Side-chain replacements in a minibinder against methylmalonyl-CoA mutase

The target was a methylmalonyl-CoA mutase sequence, possibly a single domain of the enzyme, from an unclassified Chloroflexota bacterium. Its site combined several loops with adjoining helices and offered charged side chains, nonpolar patches and exposed backbone. All structures and binding effects described here came from prediction rather than experiment.

Target sequence: MSDKHSAKTRILFSADETGHSMGYHVIASALTEAGLEVVLAGPQIPREIAEAAIQEDVDIIAYRIMAAHAPTVVSRLLATLKARGAEDIPIVVGGALLPPEVEQLKAMGISGIFPTGSPLPAVVQYFRDLSMKMPEKVGPPGA

Starting binder, 89 residues: SSKEKIAELIEELIKSGKLSEESVKLLEKIKKLIEEVDEEEAELYEFFAEVIMEKNNSPDYNEKTRENIEEYLEILYDSIVKYLEEMNQ

A model of the two together, with the target as the first chain:
């Protein structure tokens, strides 16, 4: 039975602040309903995100950036993940992203970019597609 | 206002005595720069600053907490500078 113990794709959903929490929780709920496991983190800096991603053994990092300069924090996150041997974890970036920031993120190799106002179904579908591309994993029974 | 709340948070951080001299200098720069942003953007920075204050007041405060706060301050400063640069283009 090849999928009897199949683990859900695990997403670390992190942010730079939680003052605008409605959108944060709406997305997390939609991902959960789509069959993805969401580890909902509080506000974190890149070093904390990398630590949590490794500790929770996540498959994807979702980083909602509302106030910080997104290329700055994503660059720090990429560097920290590389230093810890976790550079293969894909990063999806959302939030209050200015057009120059979107261009910089693309240049850094970030393909999942969802500025505020992105349609929720498109966001969810991107995570589902990303999950389908990942190597099969085996999780704990009953998880 | 968000600018007033940020200034109050900065004063509390400086008075706490927990941060390096370099971070105190950075807080003084942030205090000046925040006056130049619009109120909507200041609201975003207020929520960011509140995260910093929660960490500064943590009952589990330690050296790693201080290092994280100092990194948050660097990110906040850089973010404000880059926002203002983009507004001046």
């Amino acid at each position: 039975m090849s999928d009897k113990h199949s683990a859900k794709t695990r997403i670390l959903f992190s942010a730079d602040e939680t003052g605008h929490s409605m959108g944060y929780h709406v997305i997390a709920s939609a991902l959960t309903e789509a069959g993805l496991e969401v580890v909902l983190a509080g506000p974190q800096i890149p070093r904390e995100i990398a630590e949590a991603a490794i500790q929770e053994d996540v498959d994807i990092i979702a980083y909602r950036i509302m106030a910080a300069h997104a290329p700055t924090v994503v660059s720090r996150l990429l560097a920290t993940l590389k230093a810890r041997g976790a550079e293969d974890i894909p990063i999806v970036v959302g939030g209050a992203l200015l057009p120059p920031e979107v261009e910089q993120l693309k240049a850094m190799g970030i393909s999942g970019i969802f500025p505020t106002g992105s349609p929720l179904p498109a966001v969810v579908q991107y995570f589902r597609d990303l999950s389908m591309k990942m190597p099969e994993k085996v999780g704990p029974p009953g998880a | 206002s968000s600018k007033e709340k940020i200034a109050e948070l900065i004063e509390e951080l400086i008075k706490s005595g927990k941060l390096s001299e370099e971070s105190v200098k950075l807080l003084e720069k942030i205090k000046k720069l925040i006056e130049e942003v619009d109120e909507e953007e200041a609201e975003l920075y207020e929520f960011f600053a509140e995260v910093i204050m929660e960490k500064n007041n943590s009952p589990d405060y330690n050296e790693k907490t201080r290092e994280n706060i100092e990194e948050y301050l660097e990110i906040l400063y850089d973010s404000i500078v880059k926002y203002l640069e983009e507004m001046n283009q």

The binder faced the site with helix 3, which lay against the target loops around D16 and A67, and helix 4, which ran from target E48 past I45 and R76 to H69. Each step made replacements in the running best, initially the starting binder.

In step 1, Y45->P with F48->W appeared to impair binding severely. On helix 3, Y45 had packed against target A67, whereas proline made no steady contact. W48 kept the phenylalanine's contacts with target D16 and A67, reached A68 and hydrogen-bonded to D16, but binder Y72 lost its hold on target Q44. Proline may have distorted the helix, or the larger ring may have shifted the fit. Neither was kept.

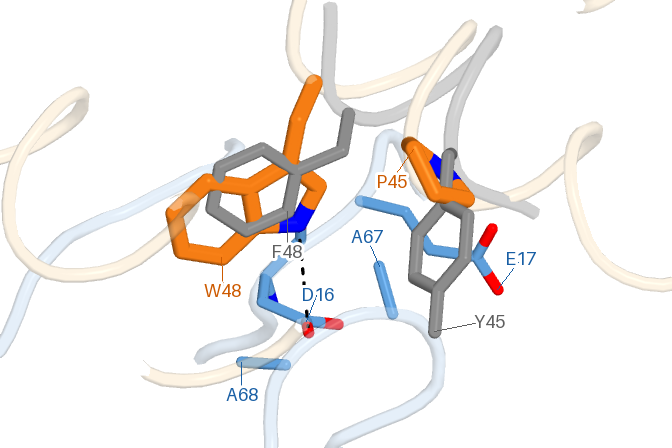
F48->W and Y45->P near target D16, E17, A67 and A68, with old side chains in gray, new ones in orange and target residues in blue. Throughout, dashed lines are the polar contacts of just the one model drawn; the text follows the consensus of the predictions, so the two can differ.

In step 2, E41->R with K82->A seemed to favor complex formation relative to the running best. E41 on helix 3 had made no steady contact, while the longer arginine donated a hydrogen bond to the backbone of target A67. On helix 4, alanine packed against target H69 as lysine had. The new bond was a plausible source of the gain, although neither replacement was tested alone. Both were carried forward.

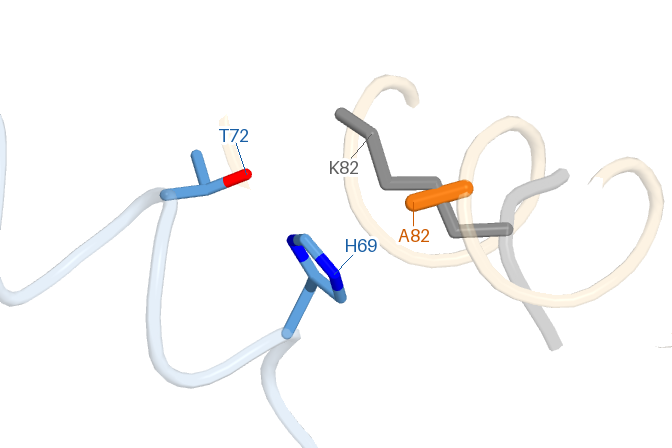
K82->A beside target H69 and T72.

Step 3 introduced D78->I on helix 4, and the predicted outcome was an improvement. The aspartate had formed a salt bridge with target R76; isoleucine instead packed against target T72. Binder K64 and E86 also ceased to lie near like charges on the target. Branched nonpolar packing may have been worth more here than the ion pair, which must compete with water. I78 joined the running best.

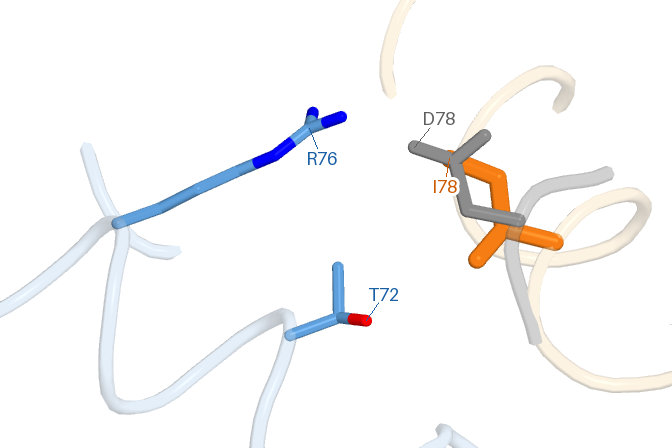
D78->I with target T72 and R76.

With F48->D and I78->H in place in step 4, predicted binding was much weaker than for the running best. D48 only grazed target D16, E17 and A67, and H78 gave up the packing on target T72 for a marginal contact with R76. Binder Y72 also lost its hydrogen bonds to the backbone of target P43 and Q44. Losing nonpolar surface on both helices while placing an acid near target acids probably contributed, and the pair was discarded.

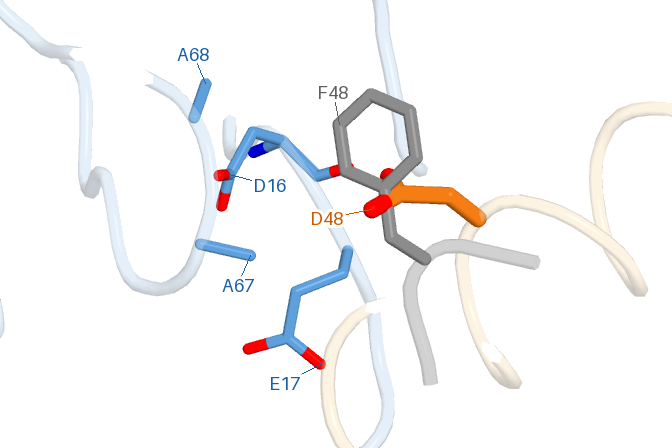
F48->D among target D16, E17, A67 and A68.

The binder of step 5, bearing E71->M and Y72->H, was predicted to engage the target far less tightly than the running best. On helix 4, E71 had formed salt bridges with target R47 and R76, and Y72 had hydrogen-bonded to the target backbone from P43 to I45. Both had packed on target I45. The variant could not be placed on the target with confidence, so its contacts were unknown, and it was dropped.

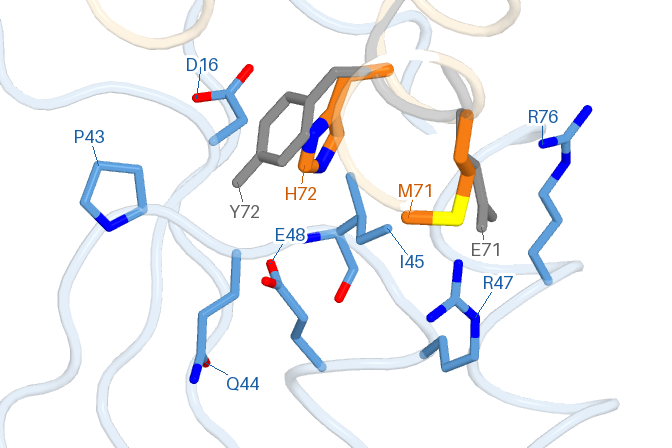
Y72->H and E71->M, overlaid on the earlier design's pose, with target D16, P43, Q44, I45, R47, E48 and R76.

With F48->K in place in step 6, the binder was predicted to underperform the running best by a wide margin. Lysine formed a salt bridge with target D16, bonded to its backbone and still touched A67, but the backbone hydrogen bonds from binder R41 to target A67 and binder Y72 to target I45 disappeared. Charge pairing apparently could not substitute for the fit of a flat, nonpolar phenyl ring. F48 stayed.

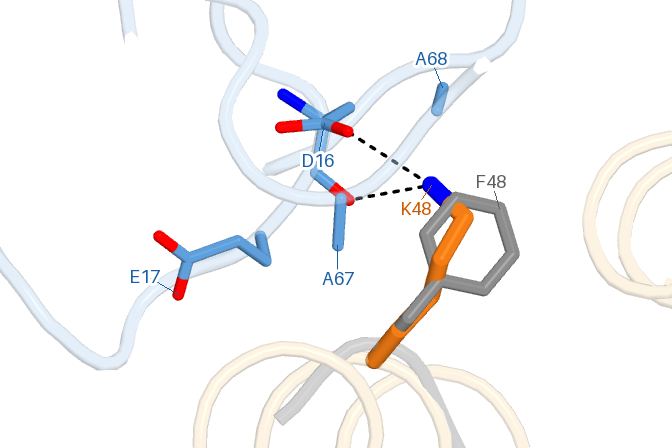
F48->K with target D16, E17, A67 and A68.

In step 7, Y45->R with A82->R appeared to impair binding greatly. R45 packed on target A67 and hydrogen-bonded to its backbone, while binder R41 lost its own bond there. R82 touched target H69 just as alanine had. Arginines at binder positions 41 and 45, one helical turn apart, may have repelled each other or competed for the same backbone. Both replacements were set aside.

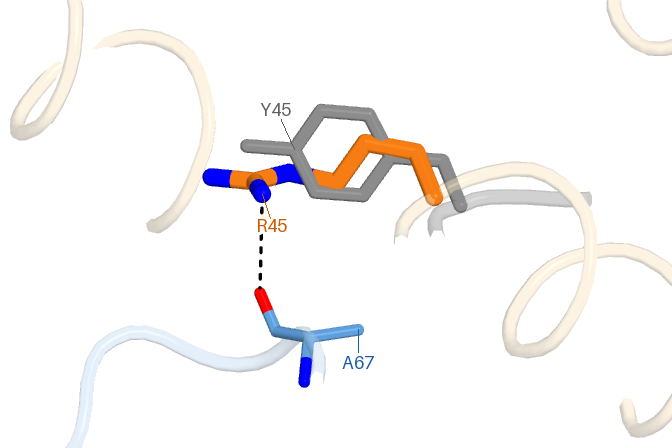
Y45->R next to target A67.

In step 8, L44->I with Y72->F seemed to disfavor complex formation. Isoleucine on helix 3 preserved the leucine's contact with target A67. F72 still packed on target Q44 and I45 but, lacking a hydroxyl, made none of the tyrosine's backbone hydrogen bonds, and binder Y83 lost contact with target L98. The missing donor was the more evident explanation, though not an isolated one. The running best stood.

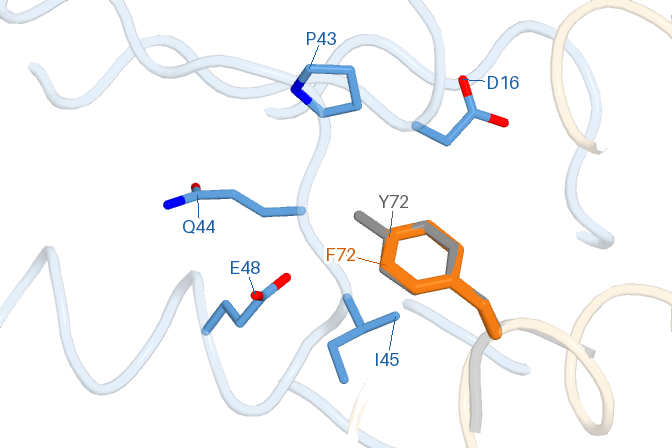
Y72->F with target D16, P43, Q44, I45 and E48.

Step 9 introduced F47->G and E86->Y, with essentially no change in predicted binding. F47 on helix 3 had covered target E17, G19 and H20, a loop that glycine scarcely reached. Y86 on helix 4 added target L98 to the glutamate's contact with P100, and binder F48 gained target A68. Either the ring at binder position 47 mattered little or the new packing offset its loss. The pair was not adopted.

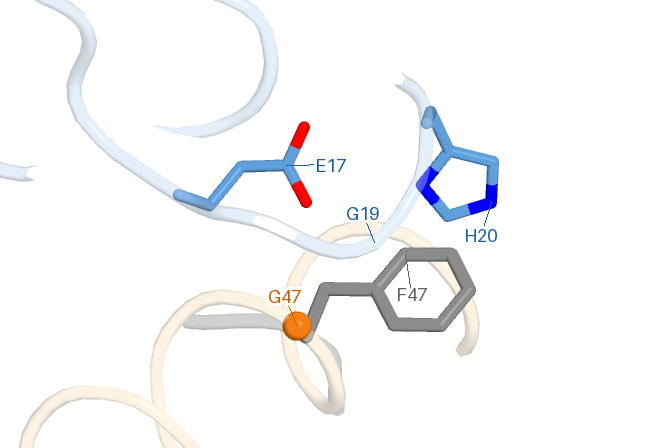
F47->G opposite target E17, G19 and H20.

With F47->N and Y72->R in place in step 10, predicted binding was stronger than for the running best. Asparagine kept contact with target E17 and G19 but not H20. R72 retained the tyrosine's hydrogen bond to the backbone of target P43 and its packing on I45, and added a salt bridge with target E48. Binder K55 and K64 lost their salt bridges to target E48 and E51. Arginine plausibly suited this spot by combining a donor, an aliphatic stem and a complementary charge, although N47 may have shared the credit. Both were carried forward.

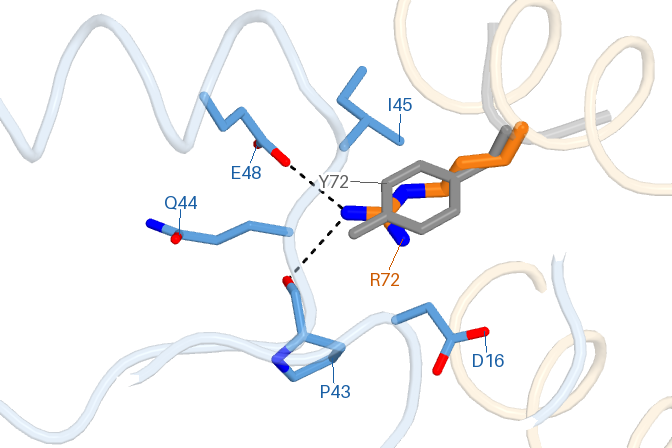
Y72->R with target D16, P43, Q44, I45 and E48.

The binder of step 11, bearing R72->E and S79->T, was expected to engage the target less tightly than the running best. E72 still packed on target I45 but lost the bond to P43 and brought negative charge close to E48. On helix 4, threonine reproduced the serine's contacts with target A68 and H69. The salt bridges of binder K55 and K64 returned, while binder R41 and Y45 let go of target A67. The charge reversal was the likelier cause, and neither replacement was retained.

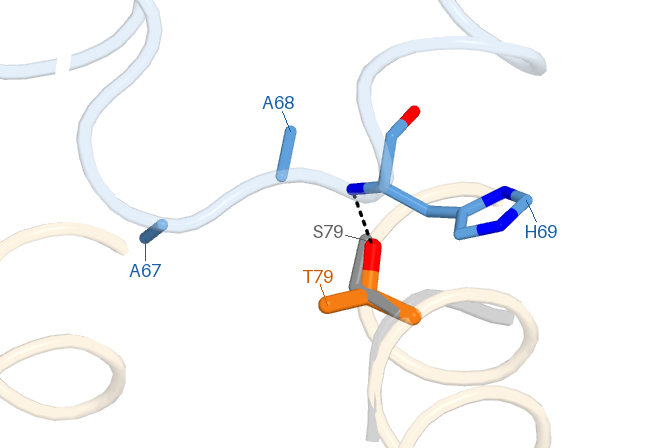
S79->T beside target A67, A68 and H69.

With Y45->A and E74->P in place in step 12, the binder underperformed the running best in the prediction. Alanine hardly reached target A67, and proline removed the salt bridge between helix 4 and target R76. Contacts along helix 3 shifted, with binder R41 leaving the backbone of target A67 and packing on L98. Lost contacts and proline's tendency to disrupt helices could each have contributed. The pair was rejected.

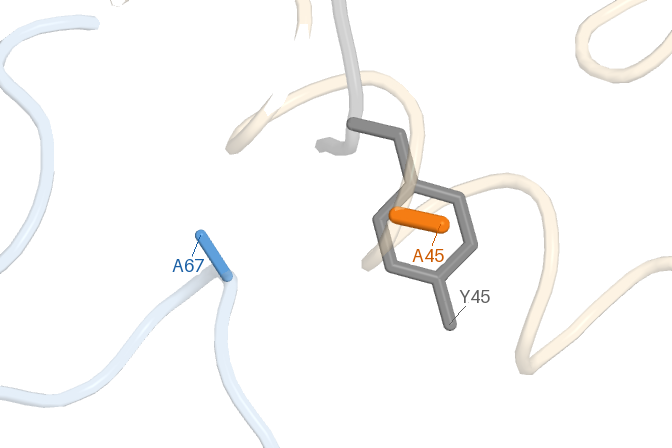
Y45->A facing target A67.

In step 13, R41->N with R72->F appeared to impair binding sharply. The shorter asparagine lost the hydrogen bond to target A67. F72 packed on target Q44 and I45 but could neither bond to the P43 backbone nor pair with E48. New polar contacts from binder N68 and E71 to target R47 and R76, respectively, apparently did not compensate. Both arginines stayed.

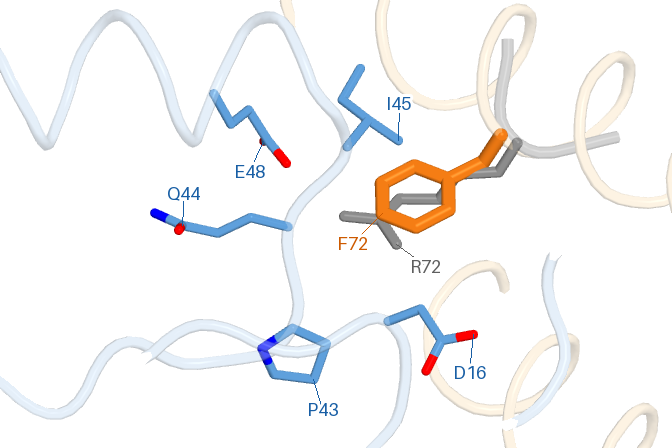
R72->F with target D16, P43, Q44, I45 and E48.

In step 14, Y45->L with E86->Y seemed to leave complex formation largely unaffected. Leucine only brushed target A67, whereas Y86 spread across target L98, P99 and P100. Close packing at binder position 45 thus looked dispensable with a helix-friendly nonpolar substitute, unless Y86 masked a loss. The running best was unchanged.

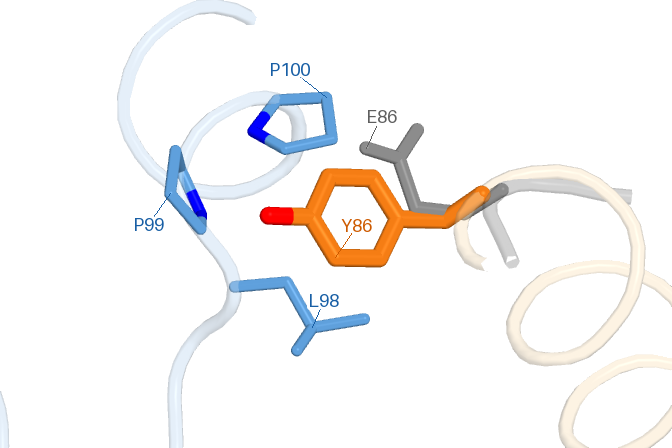
E86->Y against target L98, P99 and P100.

Step 15 introduced L44->Y and E86->Y, and predicted binding remained about level. Y44 added target H20 and A96 to the leucine's contacts with M66 and A67, and Y86 again covered target L98 to P100, while binder I75 lost contact with target I45. There was evidently room for both rings, but the wider contact brought no net benefit, and neither was kept.

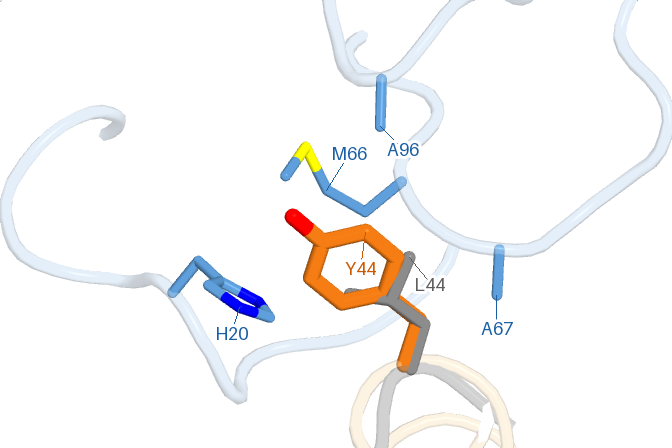
L44->Y among target H20, M66, A67 and A96.

With E71->K in place in step 16, predicted binding was far weaker than for the running best. The glutamate had packed on target I45 and paired with R47; the lysine variant yielded no reliable binding arrangement. Repulsion from target R47 and nearby R76 was a reasonable inference, though no new contacts were available to support it. E71 was retained.

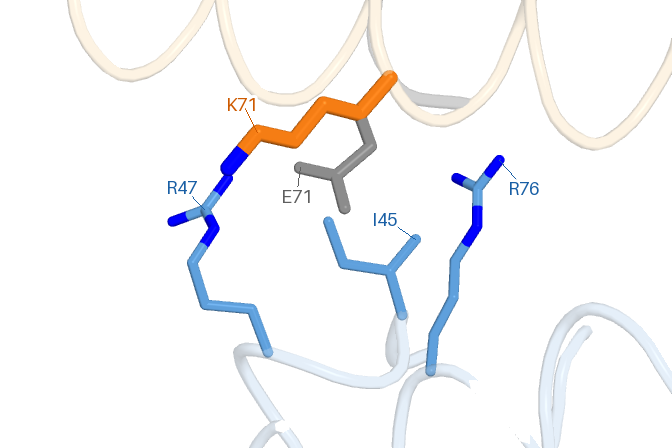
E71->K, overlaid on the earlier design's pose, with target I45, R47 and R76.

The binder of step 17, bearing E71->I and E86->Q, was predicted to engage the target about as tightly as the running best. Isoleucine kept the packing on target I45 without the salt bridge to R47, and glutamine touched target P100 as glutamate had. Binder position 71 therefore seemed to tolerate losing its negative charge much better than reversing it, so the decline in step 5 may have owed something to H72 or to methionine itself. The pair was not taken up.

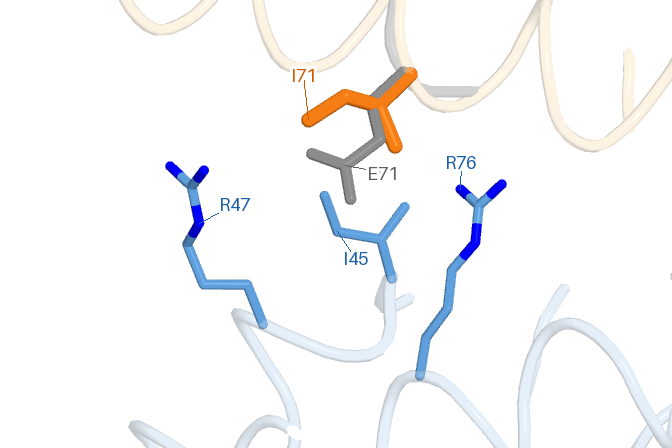
E71->I with target I45, R47 and R76.

With E74->K and I78->R in place in step 18, the binder was predicted to underperform the running best substantially. K74 lost the salt bridge to target R76 and found no steady partner, while R78 still packed on target T72. Binder E71 switched from target R47 to R76. Added positive charge near target R76 was probably unfavorable, and both replacements were discarded.

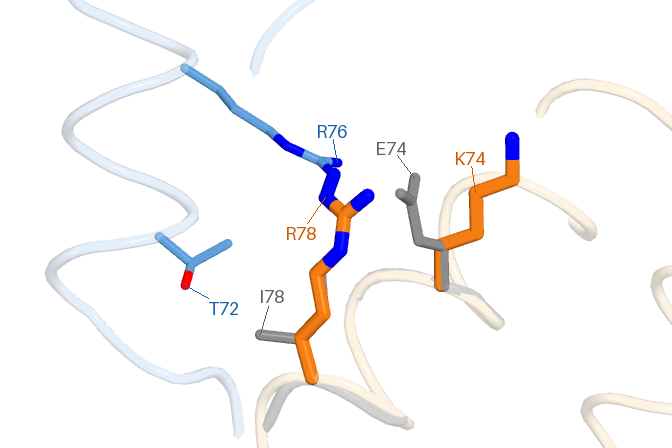
I78->R and E74->K near target T72 and R76.

In step 19, K55->H with N68->E appeared to have little effect on binding. K55 on helix 3 had been only in marginal contact with target E48, and histidine made no steady contact. On helix 4, E68 exchanged the asparagine's hydrogen bond to target E48 for a like-charge approach. Binder R41 lost its bond to target A67, while binder E71 gained a salt bridge with target R76. The contacts did not clearly explain this tolerance, and the running best remained.

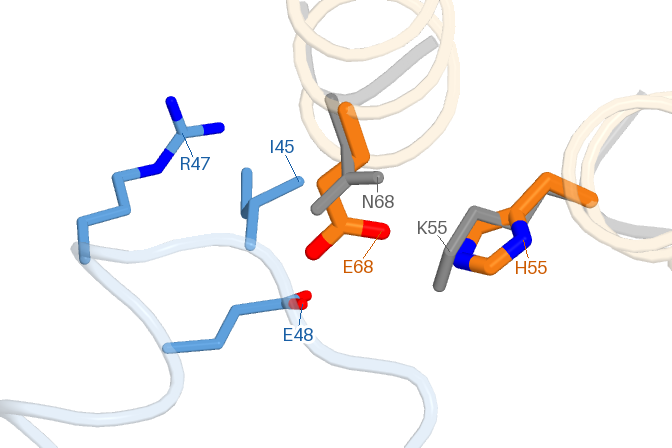
N68->E and K55->H with target I45, R47 and E48.

The best design overall was that of step 10, carrying E41->R, F47->N, Y72->R, D78->I and K82->A. It was predicted to bind far better than the starting binder, with a confidently modelled interface.

Final sequence: SSKEKIAELIEELIKSGKLSEESVKLLEKIKKLIEEVDEERAELYENFAEVIMEKNNSPDYNEKTRENIEERLEILYISIVAYLEEMNQ

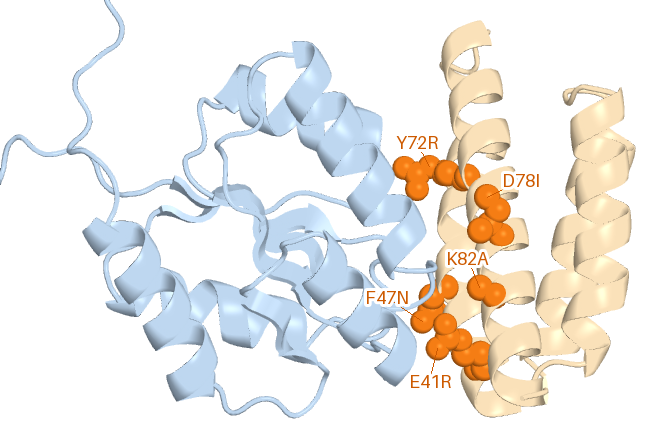
The whole final complex, with the target in pale blue, the binder in pale orange and side chains differing from the start as orange spheres.

On helix 3, the predictions favored phenylalanine at binder position 48, against target D16 and A67, and an arginine at 41 able to reach the A67 backbone, although that bond was not indispensable. Nonpolar or aromatic residues suited binder positions 44 and 45, and 47 did not need a ring. On helix 4, they favored a donor at 72 for the target P43 backbone, with arginine also pairing with target E48, and isoleucine at 78 against target T72. Glutamate at binder position 74 faced target R76, while 71 accepted glutamate or isoleucine against target I45. Small residues at binder positions 79 and 82 sufficed beside target H69, and aromatic bulk at 86 brought no evident gain.

The predictions most directly disfavored lysine at binder positions 48 and 71. With less certainty, because the replacements came in pairs, they also argued against tryptophan or aspartate at 48, arginine at 45, phenylalanine, histidine or glutamate at 72, positive charge at 74 and 78 near target R76, and proline within either contacting helix.